# A minibinder against a Helotiales glutathione S-transferase

The binder covered a broad surface of this glutathione S-transferase from Helotiales, spanning several helices and their connecting loops, where charged side chains lay among aromatic and aliphatic ones.

Target sequence: MAGIAGLLVDPNYGFVILAASSSLVLNVVHTMNTGKYRKEAEVAYPACYAPSSRTDIEAVRFNSAQRAHANFTEHLTPFITALLVSGLKFPVASASMGAVWSVSRFFYMRGYSQALKAEGKGRYAGGLGIGHTLVELILIGTTAYTGLGLALGW

Starting design, an 89-residue minibinder with five helices: GEEKTEEEKKYDKLEKIFDFSPGPPPQHPKYNKIRKNPEVQRLIREMEAVEMEHFEEMLKNGLSWDEMLEKHRSDPRFQDIRKKLRKFQ

Backbone model:
């Protein structure tokens, strides 16, 4: 049997798969990031967050890192779904936007953990903090377009 | 300054419209005053620099994640910075 890319899939879909795999690796990075801050804040499982009464920097960094990870997982499902579907019609454009998404998400995670900004507002550090939102909106649209094309025979 | 630029305000508005996820838990109000203290800011930047040194050492020398974390936790500079920060909290 020929490889998956060689059967019924545009070879450029390989870039879509690479973009998807990078976002999965990024989830592992979020787990490691949150784990570091949890240990520093001495917050035991199963608590999701440090108590709101704490004023120490460790608690603040952990709560922000935990929220960043939760936000990432909340957006990962719609992102991955839209990337894989939109990539059927637009493999290079979708993969490129997926790369932008992952870069934006990495800086968003790093910025969320910045203790110098209140309430996770450091997530805008580096100027890339909104890019992942715009990518998600575009990919939802291109996914819907792809579905319409298949359903209507375009 | 620490005031948002017009561009940052625009992005914040867009994210608010399109990102329905809640933010982090509210911080204790005292933290807003603590984080603006110039000495606290200096200590936090030093802490972040030490963290970056350990991360770079991990990459250069092939340390495991756990080895890097242990070196970081045991670093006298990090411990001293945390002790000093506790005086403001």
């Amino acid at each position: 049997m020929a490889g998956i890319a060689g059967l019924l899939v545009d070879p450029n879909y390989g870039f879509v798969i690479l973009a998807a795999s990078s976002s999965l690796v990024l989830n592992v990075v979020h787990t490691m990031n949150t784990g570091k801050y949890r240990k520093e804040a001495e917050v035991a499982y199963p608590a999701c967050y440090a108590p709101s009464s704490r004023t120490d920097i460790e608690a603040v960094r952990f709560n922000s890192a935990q929220r960043a990870h939760a936000n990432f997982t909340e957006h990962l499902t719609p992102f991955i779904t839209a990337l894989l579907v939109s990539g059927l019609k637009f493999p290079v454009a979708s993969a490129s936007m997926g790369a932008v998404w992952s870069v934006s998400r990495f800086f968003y995670m790093r910025g969320y953990s910045q203790a110098l900004k209140a309430e996770g507002k450091g997530r805008y550090a580096g100027g890339l903090g909104i890019g992942h939102t715009l990518v998600e909106l575009i990919l939802i649209g291109t996914t819907a377009y792809t579905g319409l094309g298949l359903a209507l025979g375009w | 300054g620490e005031e948002k630029t017009e561009e940052e305000k625009k992005y914040d508005k867009l994210e608010k419209i399109f990102d329905f996820s809640p933010g982090p838990p509210p911080q204790h109000p005292k933290y807003n005053k603590i984080r603006k203290n110039p000495e606290v800011q200096r200590l936090i930047r030093e802490m972040e620099a030490v963290e970056m040194e350990h991360f770079e050492e991990m990459l250069k020398n092939g340390l495991s994640w756990d080895e890097m974390l242990e070196k970081h936790r045991s670093d006298p500079r990090f411990q001293d910075i945390r002790k000093k920060l506790r005086k403001f909290q």

All structures and binding outcomes here were computed, and none was checked by experiment. Each mutant was made from the working design, the best so far, and compared with it.

## Around target Asp56, Leu116 and Tyr37

The binder mutations His72Asn and Gln89Arg together raised computed binding. In helix 4, His72 had grazed target Lys36 and Glu40, while Asn72 made no lasting contact. At the C-terminus, Arg89 still lay against target Asp56 but lacked the glutamine's hydrogen bond to the target Ile57 backbone. A positive charge may suit this acidic spot, though neither mutation was tested alone. Both were kept.

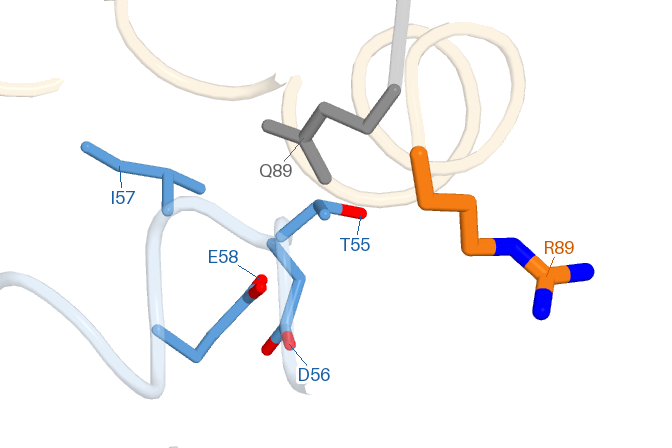
Gln89Arg near target Thr55, Asp56, Ile57 and Glu58, with the old side chain gray, the new one orange and target residues blue. These views use one predicted model apiece and draw its polar contacts as dashes; the description keeps to bonds found in a majority of the models.

Pro22Ser with Ile44Val ranked better and became the working design. The backbone hydrogen bond to target Arg67 passed from loop residue 22 to binder Gly23, perhaps because serine loosened the loop. In helix 3, Val44 retained target Leu116 but no longer reached target Ile57. Neither mutation could be credited separately.

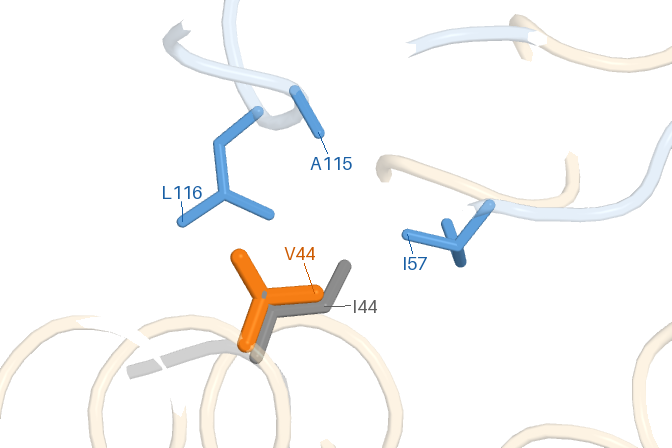
Ile44Val beside target Ile57, Ala115 and Leu116.

Predicted affinity increased with Arg73Phe, which was carried forward. In helix 4, the arginine had sat near the like charge of target Lys39, whereas phenylalanine rested against target Lys36, Tyr37 and Glu40. Binder Phe55 and Trp65 also gained contacts. Replacing repulsion with a ring that could cover nonpolar side-chain surfaces probably explained the gain.

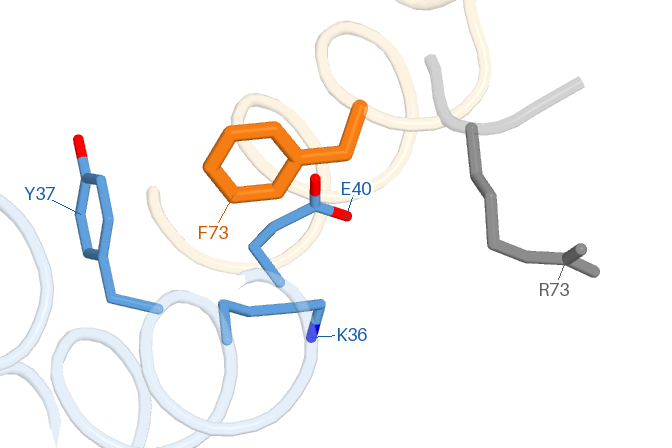
Arg73Phe with target Lys36, Tyr37 and Glu40.

Val44Ala with Leu85Tyr ranked far worse. Val44 had contacted target Leu116, and Leu85 in helix 5 had contacted target Ile57. The mutant could not be placed reliably on the target, so its contacts were unknown. Alanine may have been too small, tyrosine too bulky, or both.

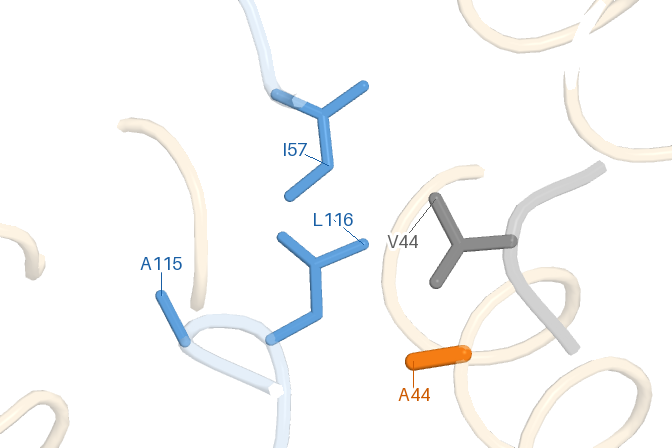
Val44Ala near target Ile57, Ala115 and Leu116.

## Around target His75 and Arg61

The predicted effect of Asp19Phe was negative. This loop aspartate had hydrogen-bonded to target Asn71, despite lying near acidic target Glu74. Phenylalanine instead settled on target His75, Glu136 and Leu137, the patch binder Phe18 had occupied in the working design. A second ring there apparently did not repay the lost hydrogen bond.

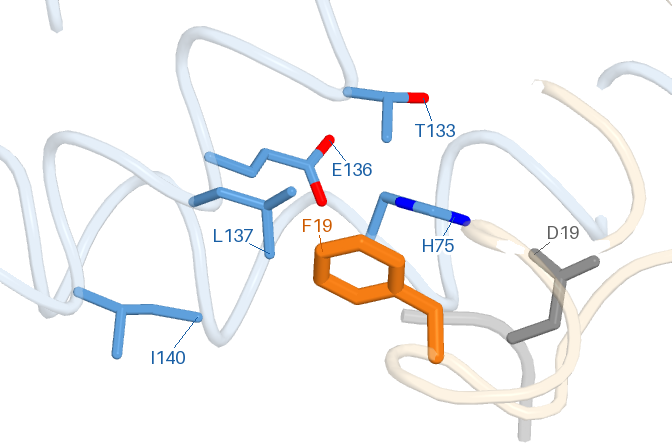
Asp19Phe near target His75, Glu136 and Leu137, with the old binder laid onto the new pose.

Computed binding went down with Glu2Tyr and Met47Leu. Position 2 stayed clear of the target, and position 47 in helix 3 only brushed target Arg61 before and after. Binder Tyr11, Phe18 and Phe55 each lost some packing, but the mutated residues' own contacts did not explain why.

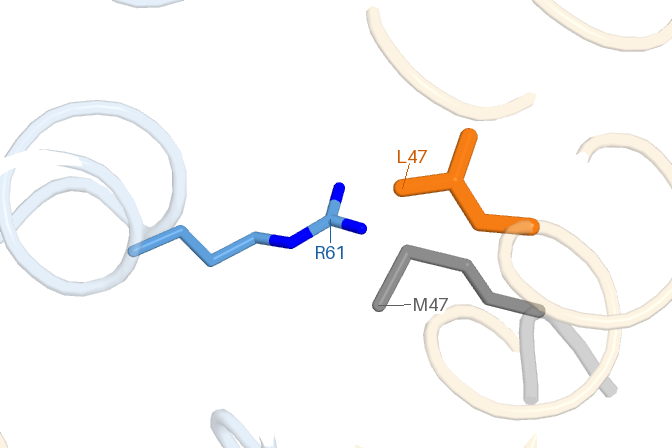
Met47Leu beside target Arg61.

Glu48Asp was predicted to bind far worse. In helix 3, Glu48 had lightly touched target Gln114 and Ala115. The shorter Asp48 formed a salt bridge with target Arg61, while binder Glu51 lost that partner and paired with target Lys36, close to acidic target Glu40. The new bridge seemed to displace an existing one at considerable cost.

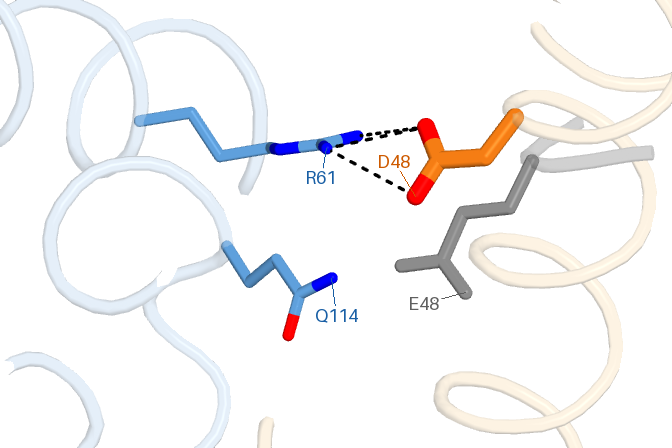
Glu48Asp with target Arg61 and Gln114, the old binder laid onto the new pose.

## The target's Thr55 loop, Arg110 and Ile130

Ile34Glu with Arg89Phe lowered predicted affinity sharply. Ile34 in helix 2 had leaned on target Thr55, and glutamate found no stable partner. Phe89 left target Asp56 for Ile57, its backbone hydrogen-bonding to target Thr55. The binder shifted, and its His28 and Lys30 lost packing on this loop, suggesting that a shared hold had loosened.

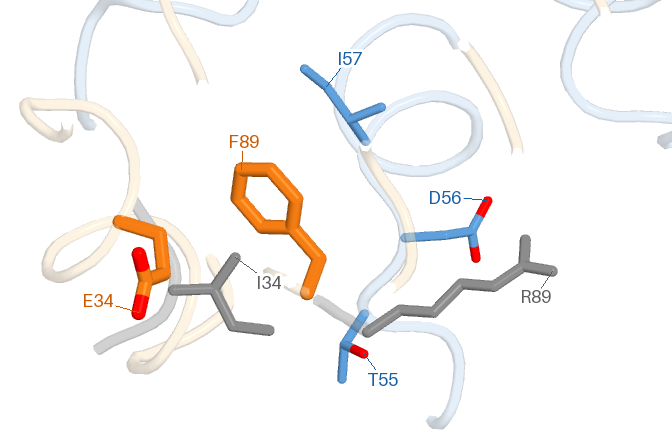
Arg89Phe and Ile34Glu with target Thr55, Asp56 and Ile57.

Glu8Asp with Arg89Gln ranked worse. Position 8 in helix 1 had no persistent contact in either form, and Gln89 still touched target Asp56. The binder moved, however, and its Tyr11, Phe18 and Phe55 lost some packing. Removing the terminal positive charge may have contributed.

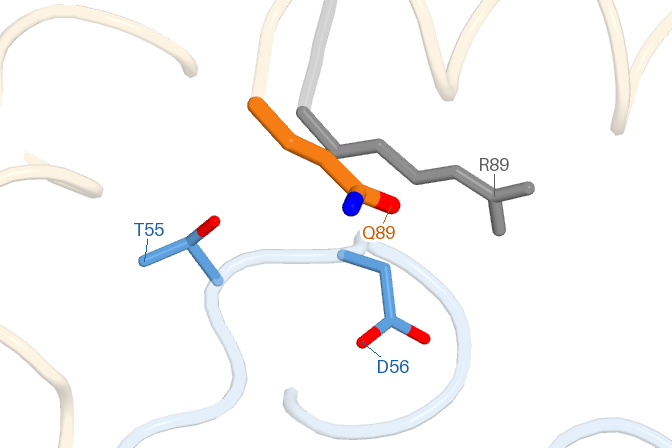
Arg89Gln beside target Thr55 and Asp56.

Met52Asp left computed binding about the same and was not adopted. A glancing contact between helix 3 and target Arg110 became a salt bridge, while binder Tyr11 left target Ile130 and binder Phe18 traded target Leu137 for Ile130. These changes, or the cost of drawing charges out of water, may have offset the bridge.

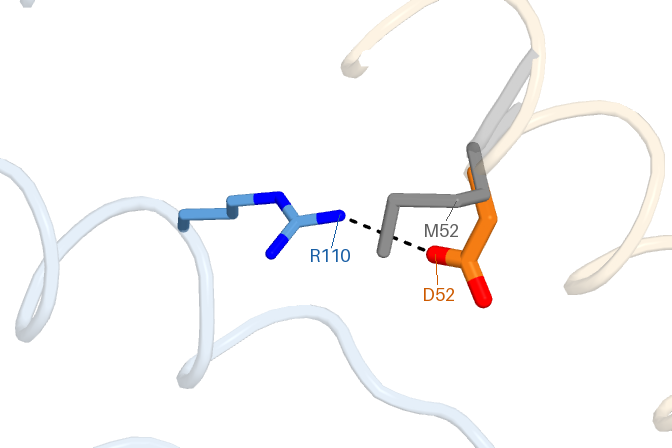
Met52Asp with target Arg110.

For Phe20Ser with Tyr31Phe, the predicted effect was negative. Loop position 20 never held the target steadily. In helix 2, Phe31 preserved the packing on target Ile57 and Val60 but had no hydroxyl for the hydrogen bond to the target Ala115 backbone. That loss was a plausible cause, although Ser20 could also have altered the loop.

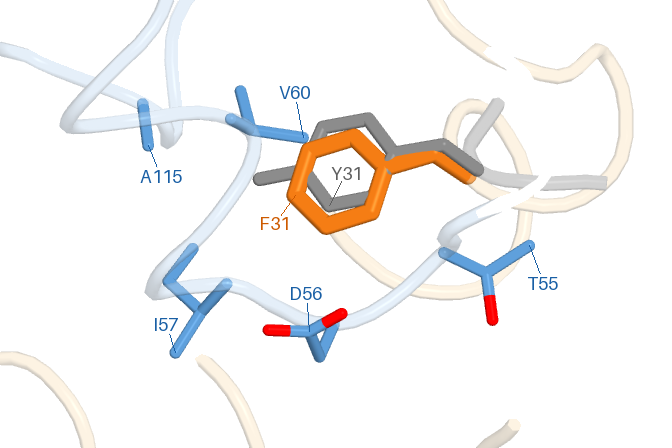
Tyr31Phe among target Thr55, Ile57, Val60 and Ala115.

Predicted affinity decreased with Tyr11Asp and Phe18Val, both in helix 1. Tyr11 had covered target Tyr124 and Ile130, whereas Asp11 formed a salt bridge with target Lys117. Val18 moved onto target Tyr124 and Ile130, leaving the His75, Glu136 and Leu137 patch. The smaller side chains probably could not cover both surfaces.

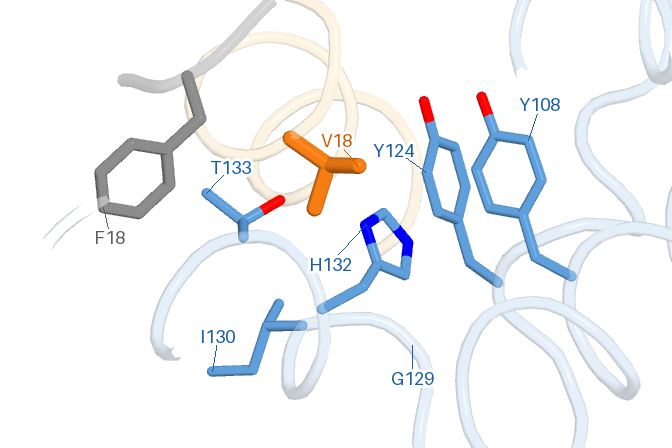
Phe18Val near target Tyr124, Ile130 and Thr133, with the old binder laid onto the new pose.

## Target Glu40 and the loops at Tyr49, Asp56 and Leu116

Glu51Asp ranked far worse. The shortened helix 3 side chain kept its salt bridge with target Arg61 and added one with target Lys36, but came near target Glu40. Binder Phe55 lost target Phe106 and Arg110, and binder Trp65 lost target Val29. Glutamate's length likely let it reach the arginine without disturbing that packing.

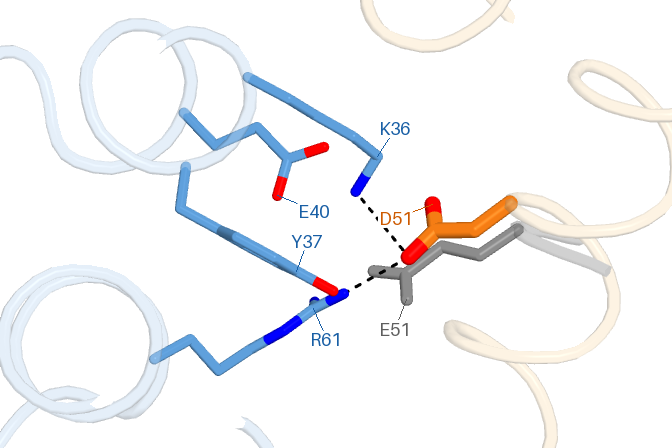
Glu51Asp with target Lys36, Tyr37, Glu40 and Arg61, the old binder laid onto the new pose.

Computed binding fell steeply with Glu2Val and Arg89Gln. Position 2 remained unengaged and Gln89 stayed on target Asp56, yet the binder repositioned, losing contacts from its Leu14 and Phe55. The result again suggested a preference for arginine at 89, but local contacts did not account for so large a drop.

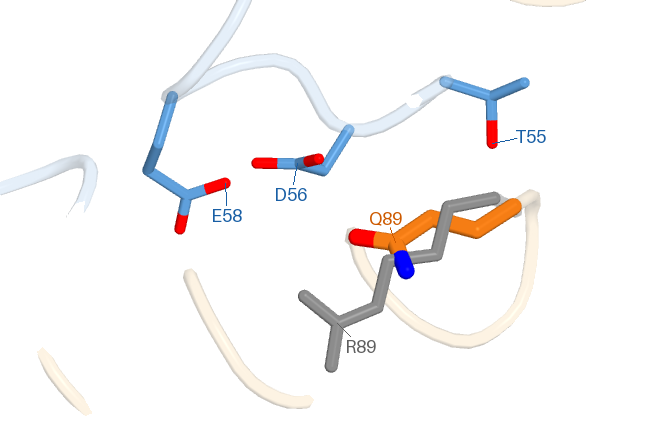
Arg89Gln near target Thr55, Asp56 and Glu58.

Pro25Gln with Phe78Lys was predicted to bind much worse. Gln25 touched target Tyr49, as the loop proline had. In helix 5, Phe78 had only skimmed target Glu40 and Arg61, and Lys78 formed a salt bridge with the former. Binder Phe55 and Trp65 lost packing, possibly because the proline or the phenylalanine had helped hold the binder's shape.

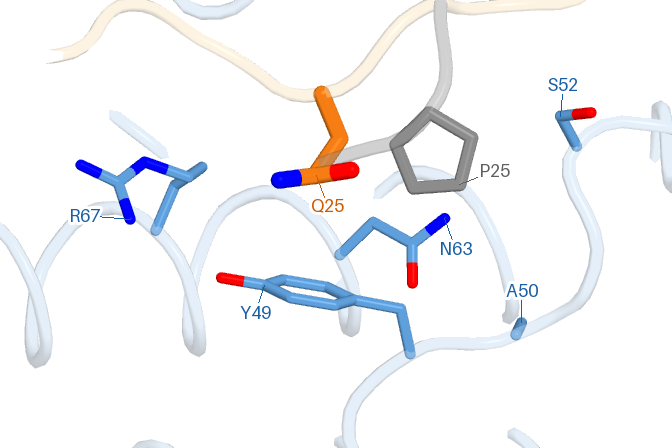
Pro25Gln with target Tyr49, Asn63 and Arg67.

Arg35Val with Arg45Lys ranked worse. In helix 2, Val35 lay against target Leu116, Lys117 and Ala118 but could not replace arginine's hydrogen bond to the target Leu116 backbone. Lys45 in helix 3 made closer contact with that leucine. The added packing apparently fell short of compensating, and binder Leu14 and Phe55 also lost contacts.

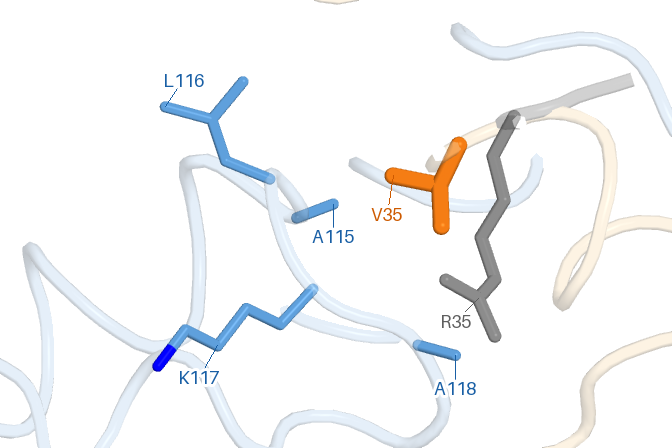
Arg35Val beside target Ala115, Leu116, Lys117 and Ala118.

## The whole interface

The best design carried Pro22Ser, Ile44Val, His72Asn, Arg73Phe and Gln89Arg. It ranked far better than the start, and its interface was predicted with confidence.

Final sequence: GEEKTEEEKKYDKLEKIFDFSSGPPPQHPKYNKIRKNPEVQRLVREMEAVEMEHFEEMLKNGLSWDEMLEKNFSDPRFQDIRKKLRKFR

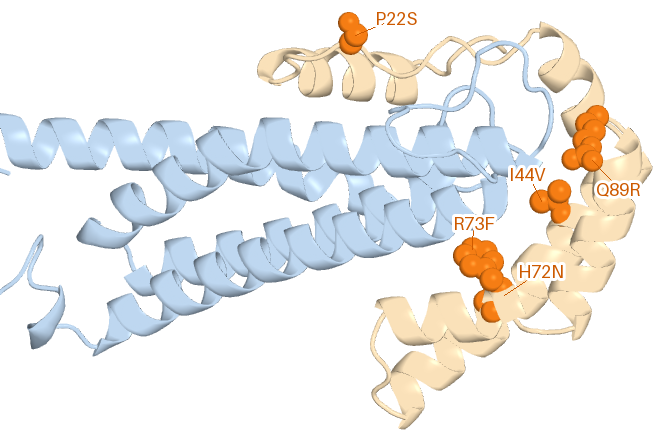
The final complex, with the target pale blue, the binder pale orange and the side chains that differ from the start as orange spheres.

The predictions favored large nonpolar side chains on several patches: binder Phe73 on target Lys36, Tyr37 and Glu40, binder Phe55 and Trp65 on target Phe106 and Arg110, and binder Tyr11 and Phe18 across target Tyr124, Ile130 and Leu137. Among polar residues, they favored binder Glu51 reaching target Arg61 and binder Asp19 hydrogen-bonding to target Asn71.

Paired mutations gave more tentative support for aliphatic residues at binder positions 34, 44 and 85, facing target Thr55, Leu116 and Ile57, respectively. The same held for binder Tyr31 and Arg35 as donors to the target backbone, and binder Arg89 beside target Asp56.

The predictions disfavored a positive charge near target Lys39, shortening binder Glu48 or Glu51, and gaining salt bridges at the expense of existing packing.